Swapping residues in an antibody Fv against a bacterial acylphosphatase

A histidine stands on one strand of this target with acidic residues on either side of it, so an antibody loop arriving there meets a ring and several negative charges at once. The target was acylphosphatase from Bacteria, a small enzyme that hydrolyses acylphosphates. The binder was an antibody Fv, with a heavy chain (HC) and a light chain (LC). All structures and binding effects below are computed predictions; nothing here was measured, and whether any of these designs really binds is unknown.

Target sequence: MKRVRLLISGKVQGVWYRQSTLNKAREVGVTGTVKNLDDGRVEAEIQGSEAQVQSMINWCHTGPEHARVDHIDVEDLHLAHNETSFLIMR
Starting design, HC then LC: VH: EVKLVESGGGLVQPGGSLTLSCATSGFTFSYYDMYWVRQTPEKRLEWVAYIKAVTGKKYYSDAVKGRFTISRDNAKNTLFLQMSRLKSEDTAVYYCARREFHGGLYWGQGTSVTVSS VL: DVVMTQTPLSLPVSLGDQASISCRSSQSIDPSDPYVSLHWYLQKPGQSPKLLIYKVSNRASGVPDRFSGSGSGTDFTLKISRVEAEDLGVYFCSQSSIWGPYTFGGGTKLEIK

The predicted pose of the binder on its target:
């Protein structure tokens, strides 16, 4: 089990990035959160198996059709206990 | 504990070749952009090359472009720098470095390369 | 490439002194910019560089609060409120960008006079 934080830079707000990430997270079977930051980036936290987390990181580099992803920073996090869903956060 | 351990340095003649390795442990190597940065005998720090996570795109400083090749093996958690047509100005301590979440670098211990007749 | 210029090149001090190191960048760096930033590293004798301050003013884990970073635009400063023996070594400022390579200042050697 792995947990990561992603900071996603580029044209990533106003292009359905958060909703697309939620949809992909449910497809892959990971838990976590995604939100827009005030500075124009998207922040995600993703928890699952190593393979699931890598699949999400790979997808996030592409994102939805109208997004342009310029860079992603990844940070290893401690596991969250009792996390059962993937949520869009404010 | 995060570890970056460089090896493969040594004394080499001008025009020669070396391959540096950086064995990594204590983190998920495939998540991180990785860098080679060198420190000259005058103690100046210079970026050499970096390779992006996921896309694998490679970038080289003008000083080494066409002579050096960066690569990574995610299955073995290892970063490489293949150096050819070495010059005296390539003499330096070569550091493997990991890009941190906030943009700073986490550095290995370095391996010394000396290019001399 | 963004050129980083450090002054002074050598800074002799007595233990307990305040020390101040300047770094100037050839391009403006906003501390609130998520894409481009400025960092400080300390290289103690015989060791590799270690991150000291990230994003202008944030201390890395384990760094004592006698270290502080500040600045904006092209002018940045690292201050040590009371120099201890473990603080001796070479300090480097560095610029990072999501679009480009790291560039480094020329270093400032903090040493006992």
């Amino acid at each position: 089990m792995k947990r990561v934080r992603l900071l996603i830079s580029g044209k990533v707000q106003g292009v359905w990035y958060r909703q697309s990430t939620l949809n992909k997270a449910r497809e892959v079977g990971v838990t976590g959160t995604v939100k827009n930051l005030d500075d124009g980036r998207v922040e995600a936290e993703i928890q699952g198996s190593e393979a699931q987390v890598q699949s999400m990181i790979n997808w996030c580099h592409t994102g939805p059709e109208h997004a342009r992803v310029d860079h992603i920073d990844v940070e290893d996090l401690h596991l969250a206990h009792n996390e059962t869903s993937f949520l869009i956060m404010r | 504990e995060v570890k970056l351990v460089e090896s493969g340095g040594g004394l080499v003649q001008p025009g020669g070749s070396l391959t540096l390795s950086c064995a990594t442990s204590g983190f998920t190597f495939s998540y991180y952009d990785m860098y080679w940065v060198r420190q000259t005998p005058e103690k100046r720090l210079e970026w050499v090359a970096y390779i992006k996570a996921v896309t694998g795109k490679k970038y080289y400083s003008d000083a080494v472009k066409g002579r050096f090749t960066i690569s990574r093996d995610n299955a073995k958690n290892t970063l490489f720098l293949q150096m050819s047509r070495l010059k005296s100005e390539d003499t330096a301590v070569y550091y493997c470095a990991r890009r941190e979440f906030h943009g700073g670098l986490y550095w290995g211990q370095g391996t010394s390369v000396t290019v001399s007749s | 490439d963004v050129v980083m210029t450090q002054t002074p090149l050598s800074l002799p001090v007595s233990l307990g002194d305040q020390a101040s190191i300047s770094c100037r960048s050839s391009q403006s760096i906003d501390p609130s910019d998520p894409y481009v930033s400025l960092h400080w590293y300390l290289q103690k004798p015989g060791q590799s560089p270690k991150l000291l301050i990230y994003k202008v003013s944030n201390r890395a884990s384990g760094v004592p609060d006698r270290f502080s970073g500040s600045g904006s635009g092209t002018d940045f400063t690292l201050k040590i409120s009371r120099v201890e023996a473990e603080d001796l070594g070479v300090y480097f400022c560095s610029q990072s960008s999501i679009w480009g390579p790291y560039t480094f200042g020329g270093g400032t050697k903090l040493e006992i006079k």

Residues are numbered sequentially along each chain, not by an antibody scheme. The histidine is the target's H71, in the strand from D70 to D76. In the starting model, HC R99 paired with the target's D73 and hydrogen-bonded to H71, while HC F101 lay against the same strand and its neighbours R5 and L7. HC CDR-H1 and CDR-H2 reached the helical residues from E50 to H61, and LC CDR-L1 sat near R41. Each mutant was built on the best design so far and compared with it.

The first mutant carried one swap in LC CDR-L1, V36T. Its predicted binding outlook was neutral, and the best design so far stayed as it was. V36 had no steady contact with the target, and neither did T36. Exchanging a greasy side chain for a polar one of similar size probably mattered little because the target was not within reach.

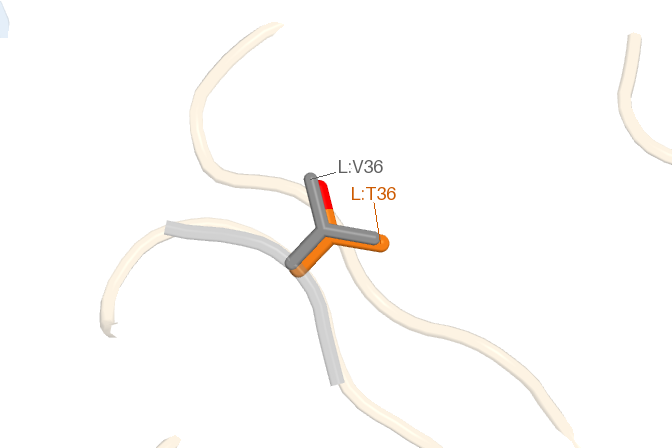
Close-up of LC V36T, with the old side chain in gray and the new one in orange; no target residue (blue) is close enough to be drawn. Only one of the repeated predictions is pictured each time, with dashes for its possible hydrogen bonds; the text follows the consensus of the predictions, so the two can differ.

Next came Y32S in HC CDR-H1. In comparison to the best design so far, the binder carrying Y32S showed a predicted gain in affinity, and it was carried forward. Y32 had hydrogen-bonded to the target's D76; the much smaller S32 made no steady contact. The gain therefore came despite a lost hydrogen bond, and the contacts do not explain it.

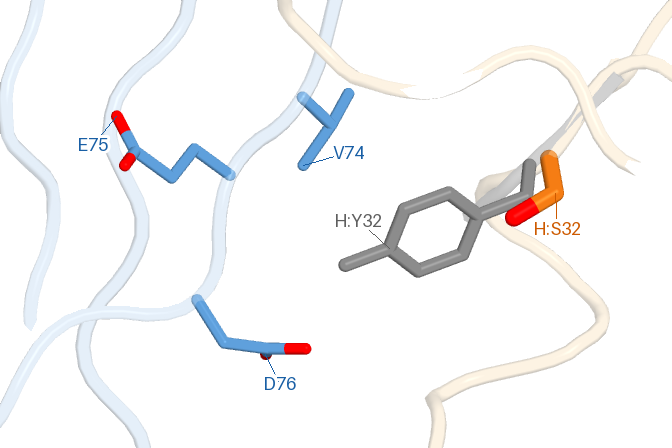
Close-up of HC Y32S near the target's V74, E75 and D76.

The neighbouring residue was swapped next, D33N in HC CDR-H1. After D33N, the model expected a large gain in affinity over the best design so far, and this mutant replaced it. D33 had only grazed the target's H71, whereas N33 lightly touched H71, I72 and D73. Nearby, HC Y31 gained a hydrogen bond to D76 and lost its contact with K2. Asparagine is close to aspartate in size but uncharged, so the likely reason is that a negative charge was removed from a strand that already holds several.

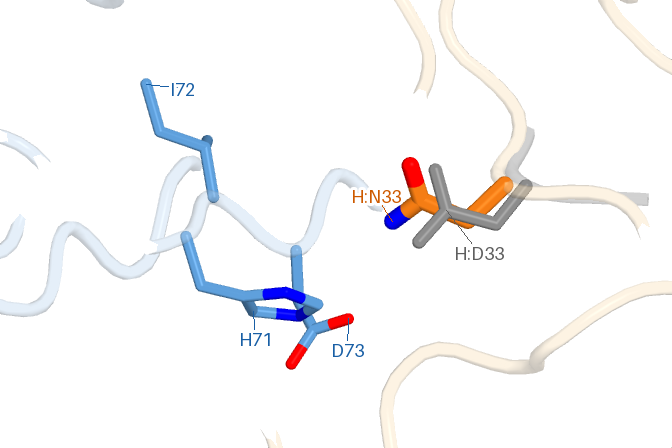
Close-up of HC D33N near the target's H71, I72 and D73.

In HC CDR-H2, V54P was then tried. The binder was changed by V54P, and what followed for predicted binding was severe impairment, so the swap was dropped. V54 had rested against the target's N58 and H61; P54 kept H61 but lost N58. Proline is similar in size to valine but more rigid, and the poorer fit to the helix may account for the loss.

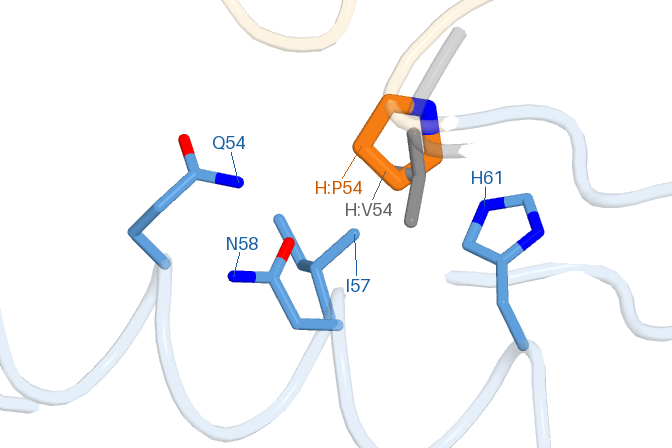
Close-up of HC V54P near the target's Q54, I57, N58 and H61.

The following mutant combined N33G in HC CDR-H1 with Y35F in LC CDR-L1. Once both were made, the predicted interaction with the target was badly undermined, and neither was kept. N33 had lightly touched H71, I72 and D73, while LC Y35 had lain against S9 and R41 and hydrogen-bonded to the backbone of D39. The model could not place either replacement reliably. Glycine has no side chain to offer the strand and phenylalanine lacks tyrosine's hydroxyl, so either swap might have contributed; the pair does not say which did.

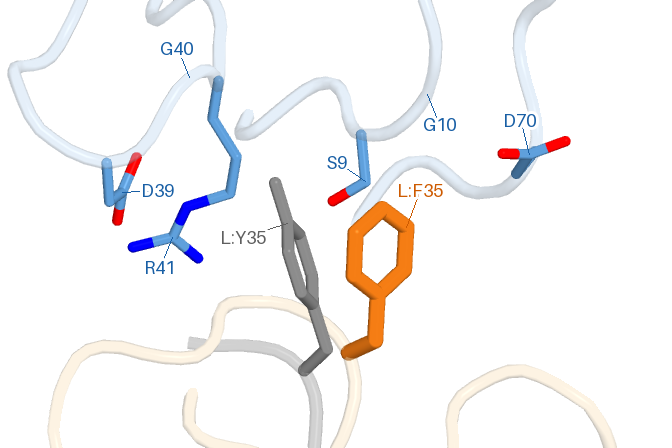
Close-up of LC Y35F near the target's S9, G10, D39, G40, R41 and D70.

V36T in LC CDR-L1 was then repeated, now on the improved background. The V36T mutation again spared predicted affinity for the target, and the best design so far was unchanged. Neither V36 nor T36 had a steady contact, which suggests that this position lies outside the working interface in both backgrounds.

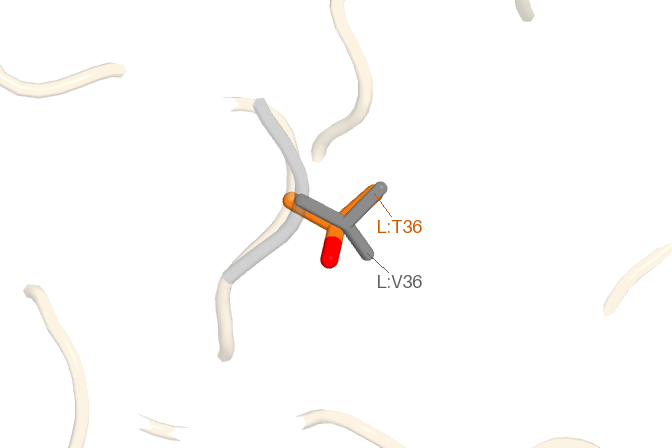
Close-up of LC V36T on the later background; no target residue is close enough to be drawn.

Two HC swaps came together next, V54T in CDR-H2 and F101V in CDR-H3. The predicted binding outlook was strongly negative, and both were set aside. T54 kept H61 but lost N58. V101 kept D73 and E75 but lost R5, L7 and V74. HC S30 also lost its hydrogen bond to Q54, and HC Y31 exchanged its hydrogen bond to D76 for packing against D76 and K2. Valine is smaller than phenylalanine and probably covered less of the strand, but the share owed to each swap is unknown.

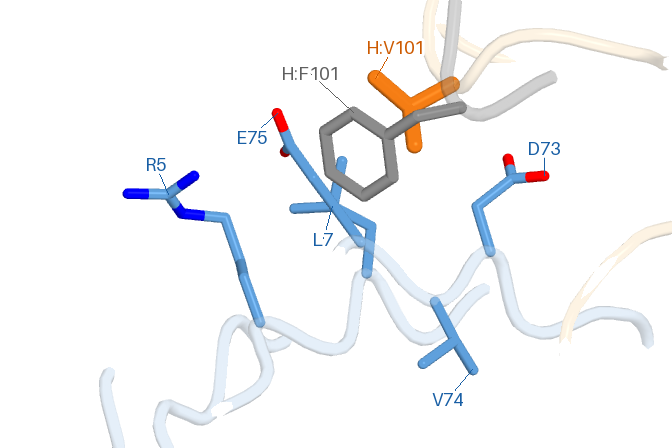
Close-up of HC F101V near the target's R5, L7, D73, V74 and E75.

The next mutant paired S32Y in HC CDR-H1, which restored the starting tyrosine, with G56N in HC CDR-H2. In comparison to the best design so far, the binder carrying both showed a predicted gain in affinity, and both were carried forward. S32 had made no steady contact; Y32 now lay against V74 and hydrogen-bonded to D76, including its backbone. Neither G56 nor N56 made a steady contact. HC T28 and Y31 also picked up contacts with E50, and Y31 with V53, though Y31 lost its hydrogen bond to D76. The new tyrosine contacts may have helped, but the two swaps were not separated. Tyrosine had earlier given way to serine with a gain, when residue 33 was still aspartate, so its value may depend on its neighbour.

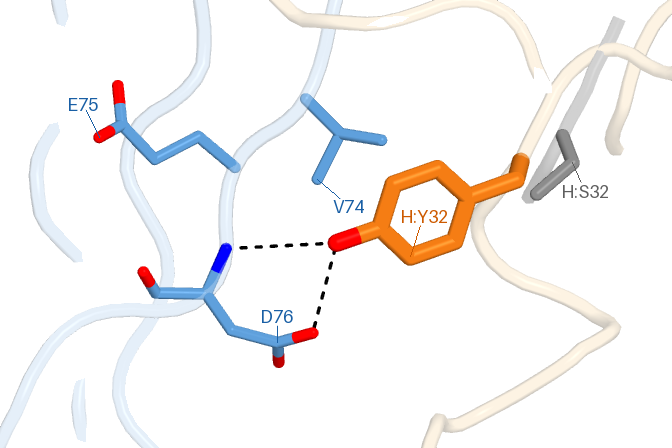
Close-up of HC S32Y near the target's V74, E75 and D76.

V54L in HC CDR-H2 was tried alone. After V54L, the model expected a large loss in affinity relative to the best design so far, and V54 was retained. L54 touched I57 and H61 but no longer N58. Around it, HC S30 lost its hydrogen bond to Q54, Y31 lost its hydrogen bond to the backbone of E50, and T28 shifted from E50 to D76. Leucine is bulkier than valine, and the extra size may have disturbed the neighbouring CDR-H1 contacts.

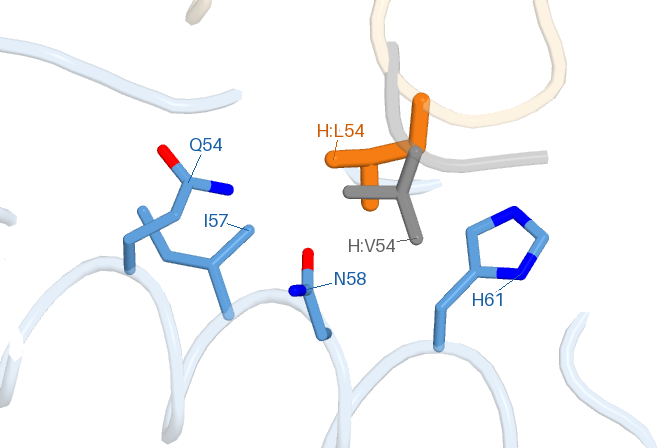
Close-up of HC V54L near the target's Q54, I57, N58 and H61.

N33D in HC CDR-H1, a return to the starting aspartate, was then combined with Y35K in LC CDR-L1. The binder was changed by both, and what followed for predicted binding was severe impairment; neither was kept. N33 had hydrogen-bonded to the backbone of I72, while D33 only brushed H71. LC Y35 had rested against R41, while K35 made no steady contact. HC R99 also lost its packing against D73. Both swaps brought in a charge of the same sign as nearby target residues, acid near D73 and lysine near R41, which probably hurt, in shares that cannot be assigned.

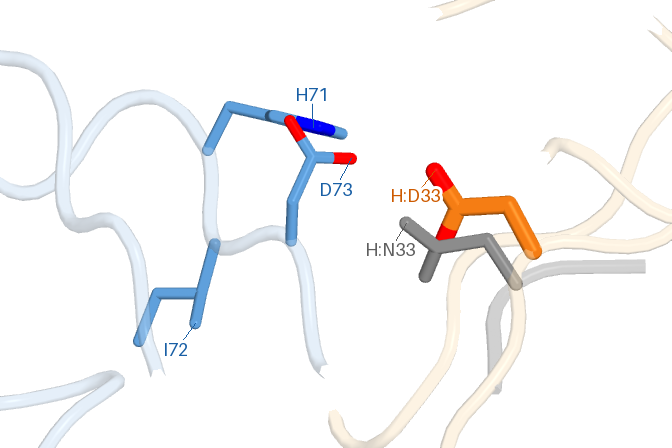
Close-up of HC N33D near the target's H71, I72 and D73.

T28I in HC CDR-H1 followed. Once T28I was made, the predicted interaction with the target was preserved as in the best design so far, which kept T28. T28 had hydrogen-bonded to K2 and rested against E50; I28 rested against both without the hydrogen bond. Added greasy contact may have offset the lost polar one.

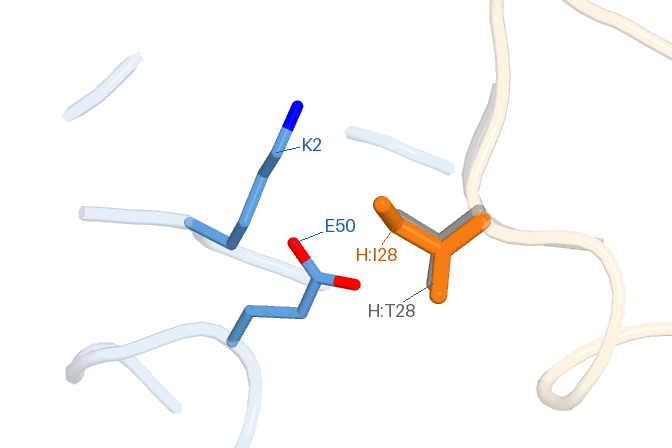
Close-up of HC T28I near the target's K2 and E50.

Y31F, also in HC CDR-H1, was next. The Y31F mutation spared predicted affinity for the target, and Y31 stayed in place. Both rings packed against V4, V53, Q54, I57 and V74; only tyrosine's hydrogen bond to the backbone of E50 disappeared. The aromatic ring, rather than the hydroxyl, seems to do most of the work.

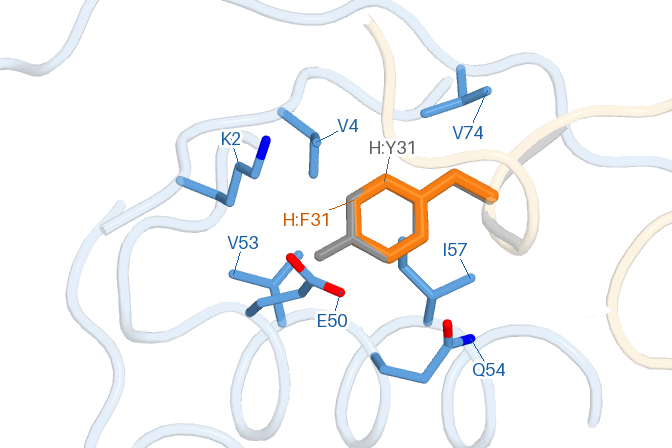
Close-up of HC Y31F near the target's K2, V4, E50, V53, Q54, I57 and V74.

In HC CDR-H3, F101Y was tried. Its predicted binding outlook was neutral, and F101 remained. Y101 kept L7 and E75 but lost its packing against R5, D73 and V74, while HC T28 gained a hydrogen bond to E50. That so many lost contacts cost nothing is not explained by the contact list, though the large aromatic ring was retained.

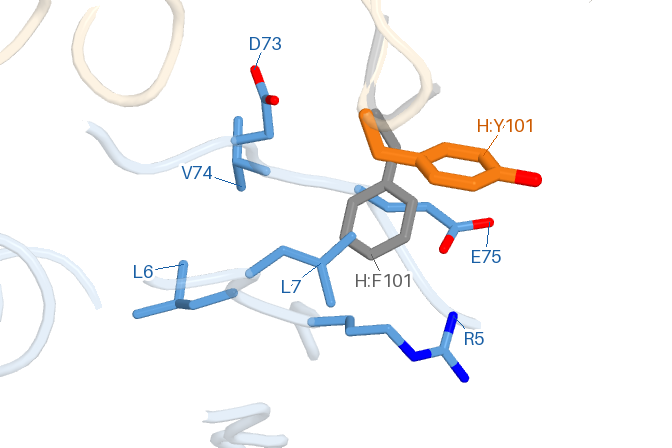
Close-up of HC F101Y near the target's R5, L6, L7, D73, V74 and E75.

S30V in HC CDR-H1 and V54L in HC CDR-H2 were then combined. In comparison to the best design so far, the binder carrying both showed a large predicted loss of affinity, and neither was kept. S30 had hydrogen-bonded to Q54, while the nonpolar V30 only grazed it. L54 again reached I57 and H61 and lost N58, and Y31 lost V53 and the backbone of E50. V54L alone had already been predicted to cost a great deal, so any part played by S30V is unclear.

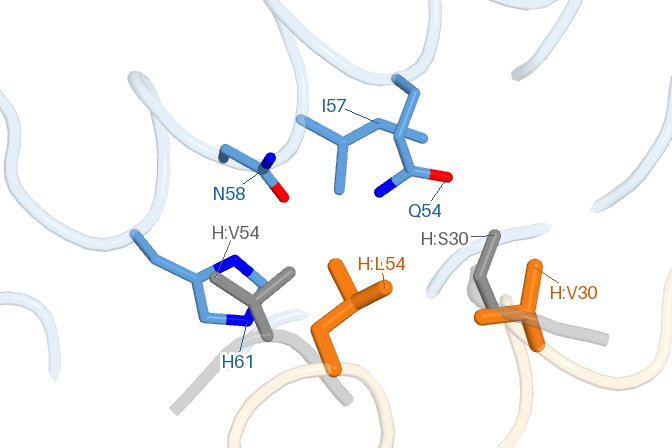
Close-up of HC V54L and S30V near the target's Q54, I57, N58 and H61.

Another mutant joined Y31W in HC CDR-H1 with S32D in LC CDR-L1. After both, the model expected parity in affinity with the best design so far, which was left unchanged. W31 packed against K2, V4, E50, V53 and I57 and hydrogen-bonded to Q54, but gave up V74 and the backbone of E50. HC T28 lost E50. Neither LC S32 nor D32 had a steady contact. A larger aromatic ring seems to have been tolerated, with gains and losses roughly balancing.

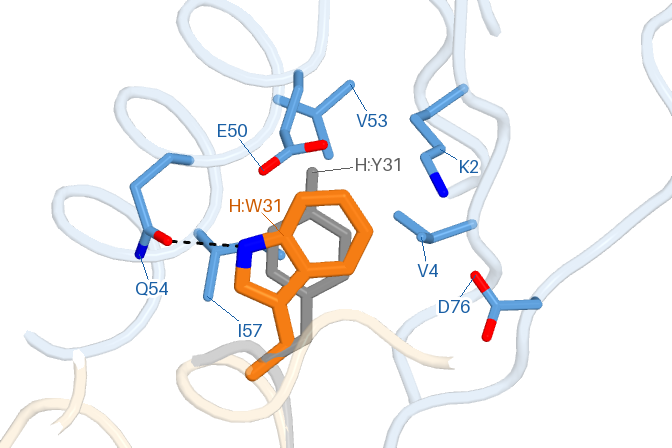
Close-up of HC Y31W near the target's K2, V4, E50, V53, Q54, I57 and D76.

The overall best was therefore the design carrying HC D33N and G56N, with Y32 restored. It was predicted to bind far better than the starting design.

Final design, HC then LC: VH: EVKLVESGGGLVQPGGSLTLSCATSGFTFSYYNMYWVRQTPEKRLEWVAYIKAVTNKKYYSDAVKGRFTISRDNAKNTLFLQMSRLKSEDTAVYYCARREFHGGLYWGQGTSVTVSS VL: DVVMTQTPLSLPVSLGDQASISCRSSQSIDPSDPYVSLHWYLQKPGQSPKLLIYKVSNRASGVPDRFSGSGSGTDFTLKISRVEAEDLGVYFCSQSSIWGPYTFGGGTKLEIK

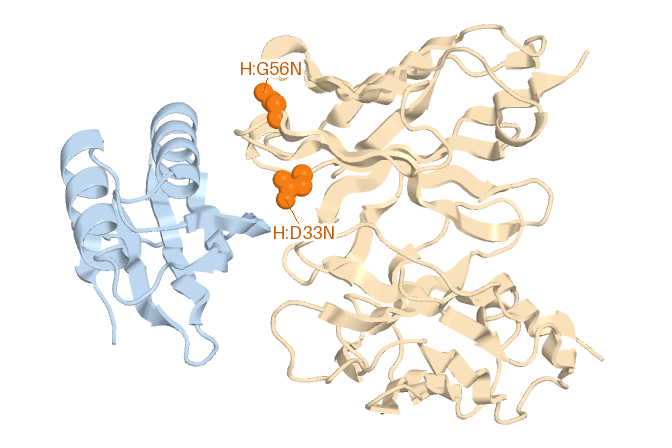
The whole final complex, with the target in pale blue, the binder in pale orange, and the side chains that differ from the start as orange spheres.

What this target wants from a binder, as far as the predictions go, is first a neutral, polar side chain at HC 33, beside H71, I72 and D73. Asparagine gave a large predicted gain by itself; the returns to aspartate and to glycine fared much worse, but each came with an LC Y35 swap. At HC 54, against N58 and H61, the predictions favor valine: proline and leucine each failed alone, and threonine failed in a pair. At HC 31 they favor an aromatic ring over the helix and V4, with the hydroxyl optional. At HC 101, phenylalanine or tyrosine suits the strand, while the smaller valine is doubtful, having been tested only alongside V54T. HC R99 was never swapped, but its positive charge matches D73 in the model. LC Y35 looks worth keeping near R41, where added positive charge is best avoided, though no swap there was tested alone. HC 28 accepts threonine or isoleucine. HC Y32 depends on context, and the benefit of G56N remains unproven.